# A nanobody against a Synechococcales acetyltransferase

Target, an acetyltransferase from Synechococcales: MAEPTLQELQDSIEELEAYRNRLRDDVIAMGKKLKLPQKRIDATVAEHAELQRLEEVLEQLLKQRDTMANA

Starting nanobody (numbered sequentially along the chain): QVQLVESGGGLVQPGGSLRLSCAASGSISSALFMGWYRQAPGKQRELVAHILKSGITLYADSVKGRFTISRDNAKNTVYLQMNSLKPEDTAVYYCNEFKKSGGFGPGGFGGDGGSWGQGTQVTVSS

Predicted structure:
Amino acid sequence: MAEPTLQELQDSIEELEAYRNRLRDDVIAMGKKLKLPQKRIDATVAEHAELQRLEEVLEQLLKQRDTMANA
Amino acid sequence: QVQLVESGGGLVQPGGSLRLSCAASGSISSALFMGWYRQAPGKQRELVAHILKSGITLYADSVKGRFTISRDNAKNTVYLQMNSLKPEDTAVYYCNEFKKSGGFGPGGFGGDGGSWGQGTQVTVSS
């Protein structure tokens, strides 16, 4: 498997970050619509399985980009 | 509703190889990424590998150079080729699909998004 270019890594990071931010905002907005306490909204965001997986993938992409940039 | 079925596990000697398959009941071409996780008895489920829609592959440090994730969208199947297997690779291996929702988060407010398979046992033992 060919190694990705630095630009390909950056494009993937930007795409997933945009989706992560939109999803986080949607969860927050729904919590506010339901008039939940801020503490419950914060907990819901922190425990959200999809957000957790996005953060894990983003962490790996960032690590790979940093490794390539320092090579 | 997409269902994922893992197969290809088994008992192998240290240094051996196995190829895991994850067959999806529907199209996987729209998934942001597909992944393999594993869980050993008494341990938390941990990341093994991801393959993104773009084709970028990501690996846990413990498996880099030994495992290869790949995807065949025509067959709706993801593979994990495992070489140079070690006893510490012993675990149940799970496939996972991550899809983008069309404007709402998967699983909704507080929901658990994504699809998981039932798992396939890999045992590496002399």
């Amino acid at each position: 498997m060919a190694e990705p270019t630095l630009q390909e890594l950056q494009d993937s990071i930007e795409e997933l970050e945009a989706y992560r931010n939109r999803l986080r905002d949607d969860v927050i907005a729904m919590g506010k619509k339901l008039k939940l306490p801020q503490k419950r909204i914060d907990a819901t965001v922190a425990e959200h399985a999809e957000l957790q997986r996005l953060e894990e993938v983003l962490e790996q992409l960032l690590k790979q980009r940093d490794t390539m940039a320092n090579a | 509703q997409v269902q994922l079925v893992e197969s290809g596990g088994g008992l192998v000697q240290p240094g051996g190889s196995l190829r895991l398959s994850c067959a999806a009941s529907g199209s996987i071409s729209s998934a942001l990424f597909m992944g393999w996780y594993r869980q050993a008895p008494g341990k938390q489920r941990e990341l093994v590998a991801h393959i993104l829609k773009s084709g970028i592959t990501l690996y846990a440090d413990s498996v880099k150079g030994r495992f290869t994730i790949s995807r065949d969208n025509a067959k709706n199947t993801v593979y994990l080729q495992m070489n140079s297997l070690k006893p510490e690779d012993t675990a149940v291996y799970y496939c996972n699909e991550f899809k983008k929702s069309g404007g709402f988060g998967p699983g909704g407010f507080g929901g658990d998004g994504g699809s998981w398979g039932q798992g396939t046992q890999v045992t590496v033992s002399s």

All structures and effects described here come from computer prediction, and none has been confirmed by experiment.

## CDR3 and its neighboring loops

Design 1 makes two mutations in the binder's CDR3, G111K and G114V, where the glycines only graze target H48 and R53, respectively. Predicted affinity is higher, and this becomes the incumbent. K111 stays at the fringe, while V114 rests against target E50 and R53. Its small branched side chain may fill space that glycine leaves empty, though neither mutation is tested alone.

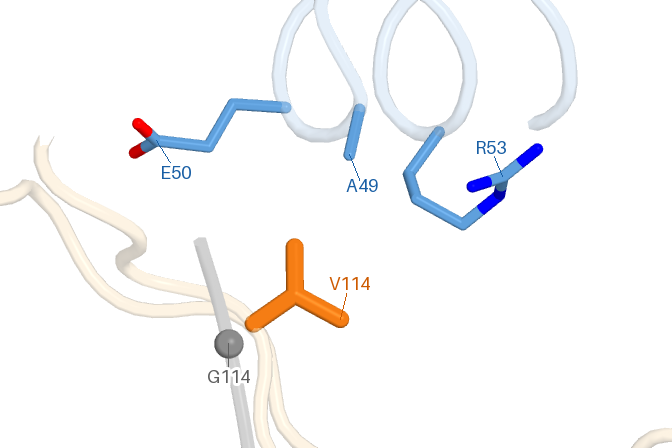
G114V beside target E50 and R53, with the old residue in gray, the new one in orange and target residues in blue. These views use one predicted model apiece and draw its polar contacts as dashes; the text goes by what most predictions agree on, which may be fewer bonds.

Design 2 adds F33L in CDR1 and G113Y in CDR3. F33 lies against target R53 and V57, and G113 makes a backbone hydrogen bond to target E50. Predicted affinity rises, so both are carried forward. L33 keeps V57, while Y113 lies along target Y19, R22 and L23, hydrogen bonding to D26 and, through the backbone, to Y19. Tyrosine plausibly suits this mixed surface by offering both a ring and a hydroxyl.

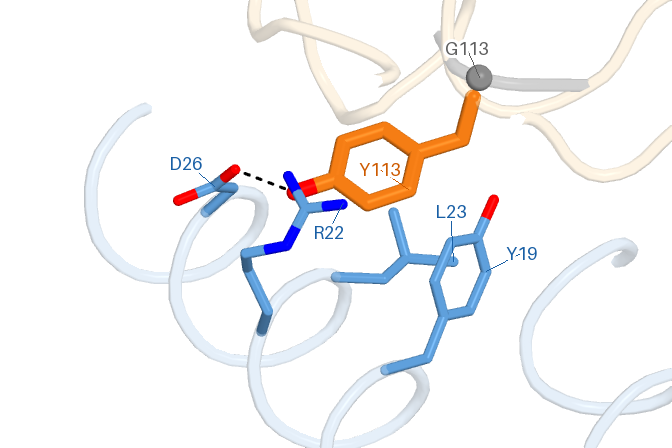
G113Y with target Y19, R22, L23 and D26, the old binder overlaid on the new pose.

Design 3 tries Y59L and V114I. In CDR2, Y59 only brushes target Q60, while V114 sits against target E50. Predicted binding is much weaker, and the incumbent stays. The variant cannot be placed reliably on the target, so no contacts are available to explain the loss.

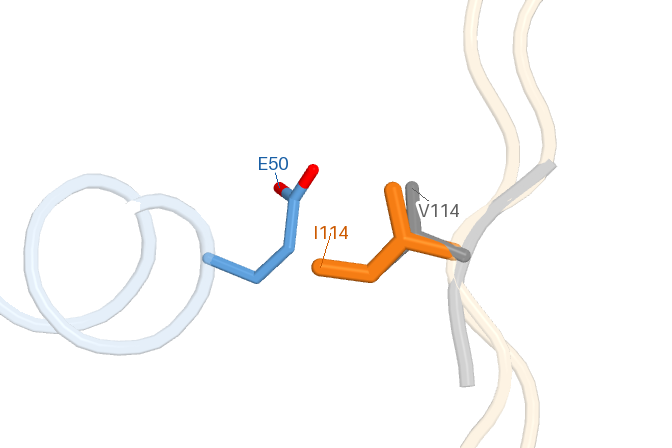
V114I near target E50, the variant overlaid on the earlier design's pose.

Design 4 combines L32M, G105K and V114L. L32 in CDR1 touches target E15, L16 and Y19, G105 in CDR3 has no consistent partner, and V114 meets target E50. The set is predicted to be severely damaging and is dropped. The binding pose is again uncertain. Both this design and the previous one enlarge residue 114, a possible but unproven common cause.

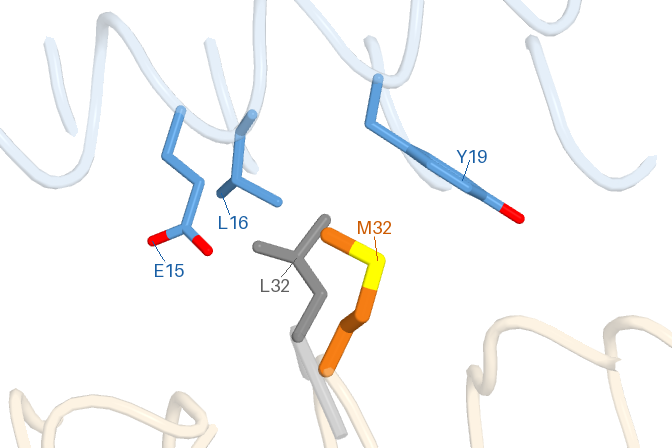
L32M with target E15, L16 and Y19.

## CDR1 and the CDR2 edge

Design 5 brings S30K, L32I and L58V. S30 makes no lasting contact, L32 touches target E15, L16 and Y19, and L58 in CDR2 leans on target L61. Predicted binding is stronger, making this the incumbent. K30 remains free, I32 keeps E15 and Y19, and V58 meets both Q60 and L61. Compact branched side chains may sit better against these helices, but the credit cannot be divided.

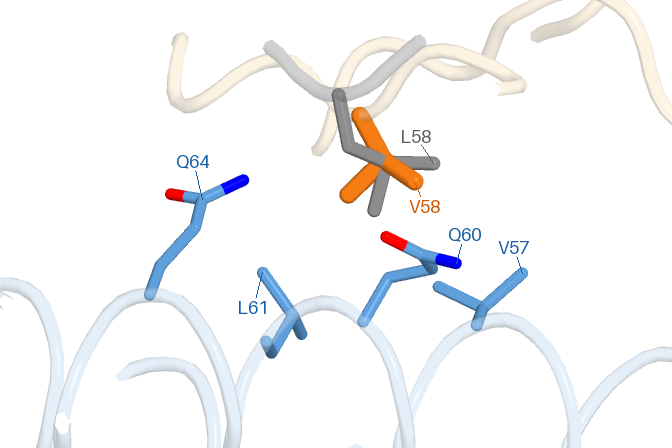
L58V among target V57, Q60, L61 and Q64.

Design 6 carries S54V, K100F and F109R. S54 in CDR2 hydrogen bonds to target S12, and K100 in CDR3 makes a backbone hydrogen bond to target R22. F109 covers a largely nonpolar target patch of V27, M30, G31, L34, L36 and T44. Predicted affinity falls sharply, and none is kept. V54 has no hydroxyl for S12, F100 leans on R22 without the hydrogen bond, and R109 leaves the patch. Any of these losses could contribute.

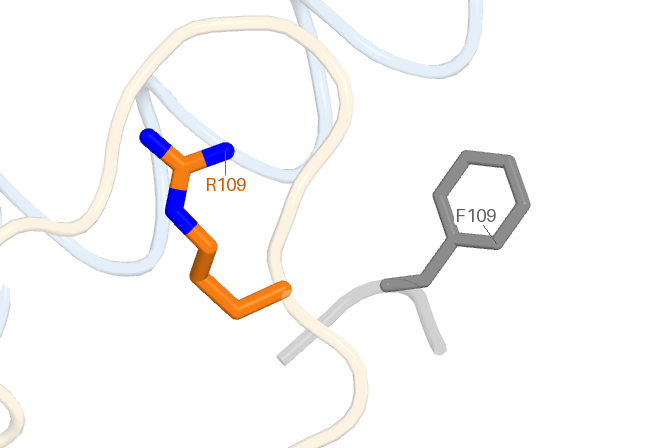
F109R, the old binder overlaid on the new pose, with no target residue near enough to draw.

Design 7 pairs the reversion I32L with V114M. I32 touches target E15 and Y19, and V114 touches E50. Predicted affinity is far lower, so the incumbent stands. Yet L32 regains target L16 and M114 adds R53. The binder's W116 does lose its hydrogen bond to target E50, so a longer residue at 114 may disturb its neighbors.

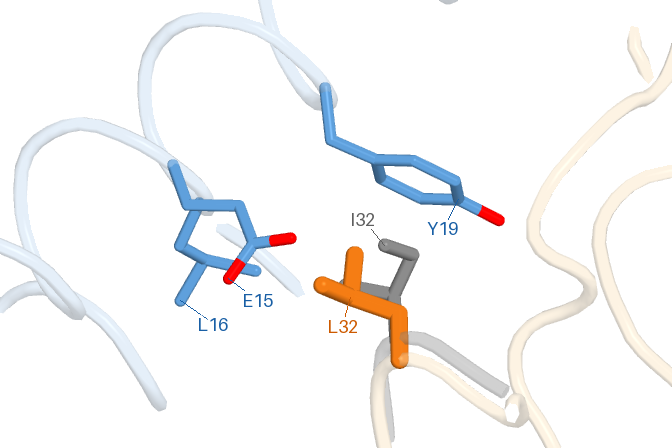
I32L with target E15, L16 and Y19.

In design 8 the mutations are L33W and S54V. L33 nestles against target L16 and V57, while S54 hydrogen bonds to S12. The pair is predicted to be highly damaging and is discarded. W33 additionally reaches target L54, but the S12 bond disappears and binder L52 loses target L61. The bulky indole may shift CDR2, or the missing hydroxyl may be the cost.

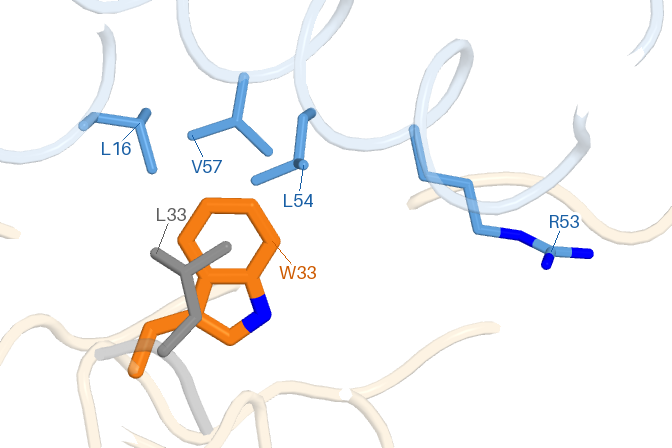
L33W among target L16, R53, L54 and V57.

## The aromatic residues of CDR3

Design 9 introduces F98W and S101E. F98 lies against target Y19 and L54, and S101 just skims R22. Both together are predicted to be tolerated, with no clear gain, so the incumbent stays. W98 keeps those partners and adds target E50 and R53, while E101 forms no salt bridge with R22. Position 98 appears to have room for a larger ring.

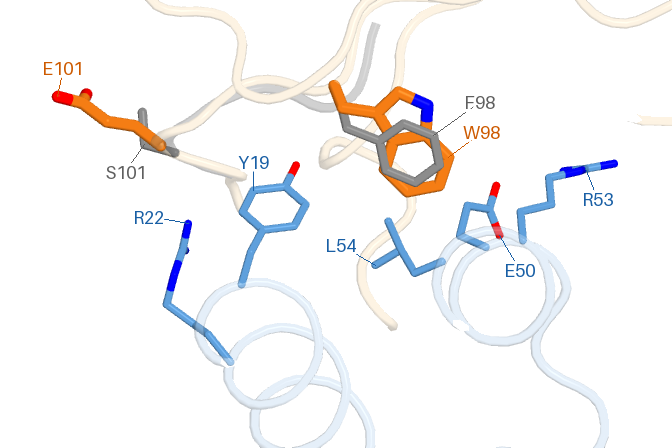
F98W and S101E with target Y19, R22, E50, R53 and L54.

Design 10 tests F98S and Y113D. F98 touches target Y19 and L54, while Y113 spans Y19, R22, L23 and D26, with hydrogen bonds to all but L23. Predicted binding is weaker, and the design is set aside. S98 hydrogen bonds to target E50 and D113 forms a salt bridge with R22, but L54, L23 and D26 are lost as partners. The new polar links apparently do not repay the loss of the rings.

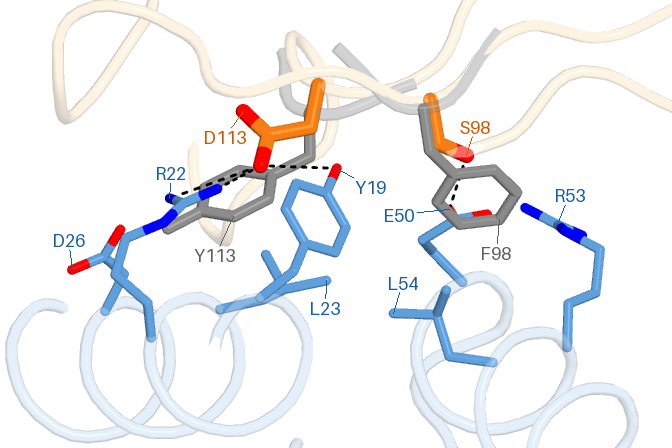
Y113D and F98S with target Y19, R22, L23, D26, E50 and L54.

Design 11 makes L33M, K99M and F109I. L33 touches target L16 and V57, K99 has a backbone hydrogen bond to Y19, and F109 covers the patch around M30. Predicted affinity is essentially unchanged, and the incumbent is retained. Both methionines preserve the old contacts, but I109 has no stable partner. That patch may matter less than its size suggests, unless the methionines compensate.

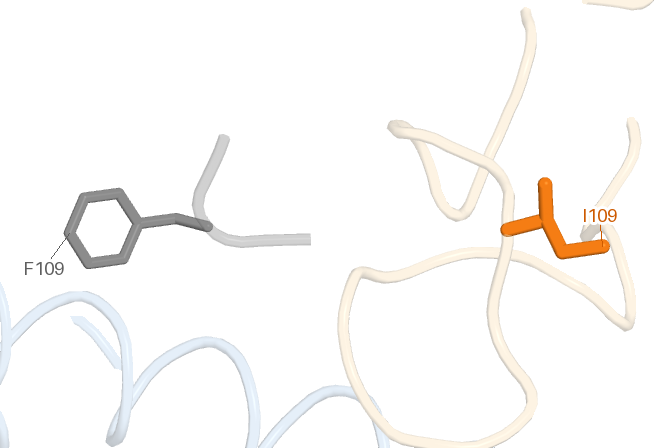
F109I, the old binder overlaid on the new pose, with no target residue within drawing range.

Design 12 combines I32L, K53R and Y113G. I32 touches target E15 and Y19, K53 in CDR2 forms a salt bridge with E15, and Y113 spans Y19 to D26. Predicted affinity drops steeply, and nothing is carried forward. L32 and R53 of the binder keep the same partners, whereas G113 merely grazes target E50. Removal of the tyrosine is the likeliest cause.

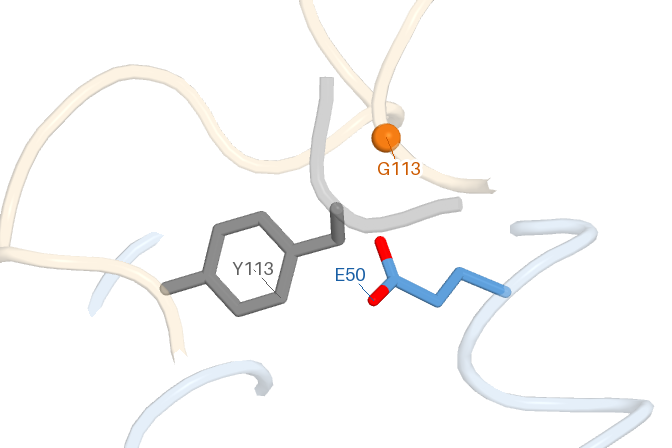
Y113G near target E50, the old binder overlaid on the new pose.

Design 13 has T57R, F98T and F104L. T57 in CDR2 makes a backbone hydrogen bond to target Q64, F98 touches Y19 and L54, and F104 lightly meets D26. Predicted binding is far weaker, leaving the incumbent in place. R57 keeps the bond and L104 settles against target D26 and M30. However, T98 loses L54 and binder Y113 loses R22, so the ring at 98 may help position the loop.

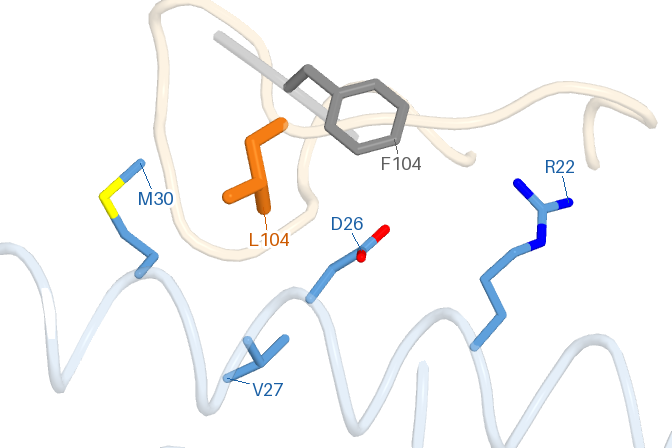
F104L beside target R22, D26, V27 and M30.

Design 14 pairs V58Y with F109L. V58 touches target Q60 and L61, and F109 covers the M30 patch, with a backbone hydrogen bond to H48. Predicted affinity is much lower, and both are dropped. Y58 loses L61, and L109 keeps only M30 and the H48 bond. Since design 11 tolerates losing that patch, the large tyrosine at 58 is the stronger suspect.

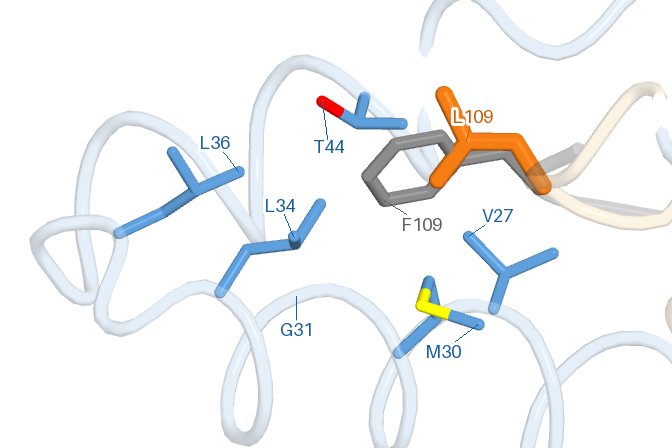
F109L with target V27, M30, G31, L34, L36 and T44.

## Along the target helices

Design 15 tries L33W with T57L. L33 sits against target L16 and V57, and T57 makes its backbone bond to Q64. The combination is predicted to be very damaging and is not kept. L57 preserves that bond and W33 again reaches target L54, but binder K53 loses its salt bridge to E15, while F98 and K99 lose Y19. Both designs with W33 shed contacts elsewhere, which suggests crowding.

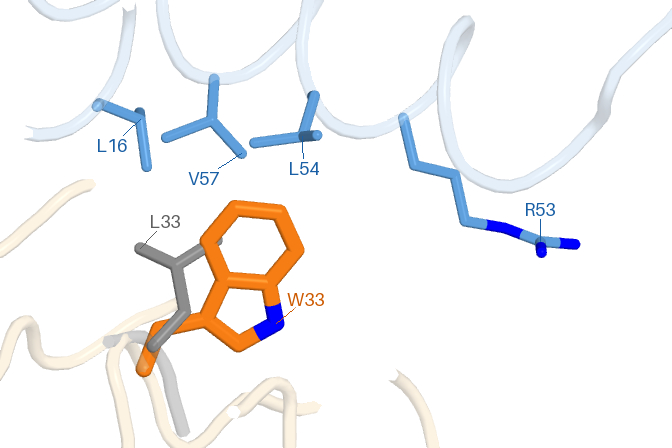
L33W with target L16, R53, L54 and V57.

Design 16 makes L52I and T57S in CDR2, where L52 touches target L61 and T57 bonds to Q64 through the backbone. Predicted affinity falls, so the incumbent holds. S57 keeps the bond, but I52 only skims target S12 and L61. Leucine's branching farther from the backbone probably gives it a better reach.

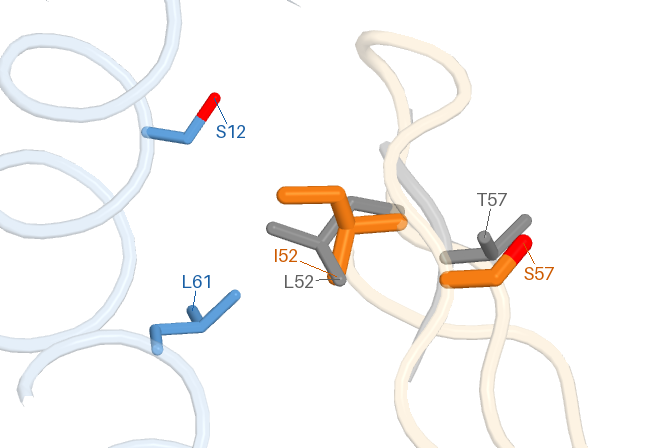
L52I and T57S with target S12 and L61.

Design 17 changes adjacent CDR3 residues with Y113D and V114G. Y113 spans target Y19 to D26, and V114 meets E50. Predicted binding weakens greatly, and the pair is discarded. Both new residues only brush E50, and binder D112 now lies near that glutamate. Lost packing and repulsion between acids probably both contribute.

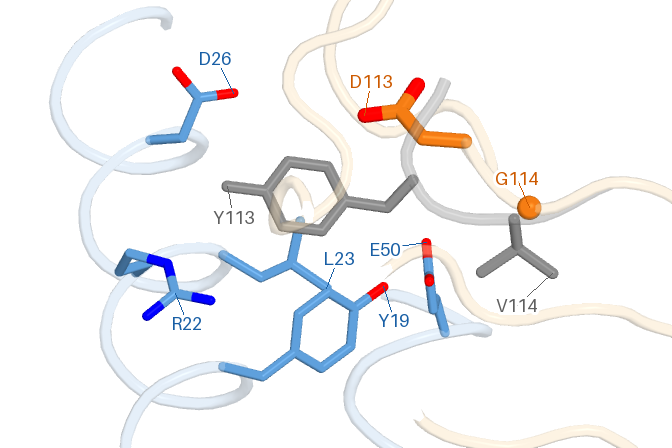
Y113D and V114G with target Y19, R22, L23, D26 and E50.

Design 18 combines T57S, F104L and F109G. T57 bonds to target Q64, F104 grazes D26, and F109 covers the M30 patch and bonds to H48. Predicted affinity is lower, and the incumbent remains. Both backbone hydrogen bonds survive and L104 meets target D26 and M30, but G109 leaves the patch. Glycine may loosen the loop, though T57S, shared with design 16, could also be responsible.

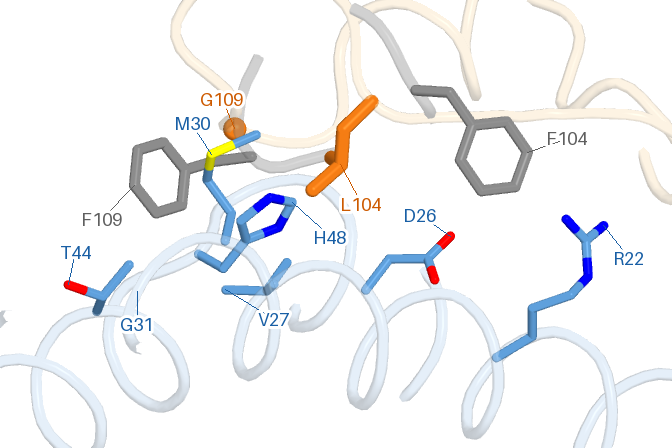
F109G and F104L with target R22, D26, V27, M30, G31, T44 and H48.

## The interface as a whole

The best overall is design 5, with predicted binding far stronger than the start and a confidently modelled interface. It carries S30K, L32I, F33L, L58V, G111K, G113Y and G114V.

Its sequence: QVQLVESGGGLVQPGGSLRLSCAASGSISKAILMGWYRQAPGKQRELVAHILKSGITVYADSVKGRFTISRDNAKNTVYLQMNSLKPEDTAVYYCNEFKKSGGFGPGGFGKDYVSWGQGTQVTVSS

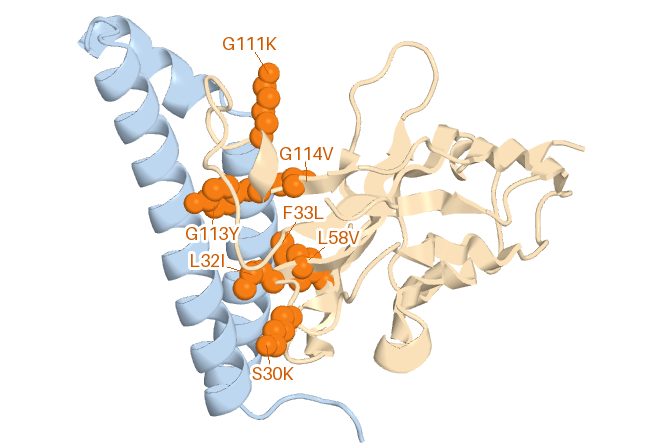
The final complex, with the target in pale blue, the binder in pale orange and side chains that differ from the start as orange spheres.

Every design changes several residues, so preferences at single positions are inferences. The predictions favor aromatic residues in CDR3: tyrosine at binder position 113 for target Y19, R22, L23 and D26, and phenylalanine or tryptophan at 98 for target Y19 and L54. Beside target E50 they favor valine at 114, as designs with larger residues or glycine there fare worse. Binder F109 covers the patch around target M30, but the evidence that it is needed is mixed.

In CDR1 and CDR2, the predictions favor moderately sized nonpolar side chains: isoleucine at 32 for target E15 and Y19, leucine or methionine at 33 for L16 and V57, and leucine at 52 and valine at 58 for L61. They also favor keeping a hydroxyl at binder position 54 for target S12, and the best design retains a positive charge at 53 for target E15. They disfavor bulky rings at 33 or 58 and small or acidic replacements for the rings at 98 and 113, even when these make new contacts.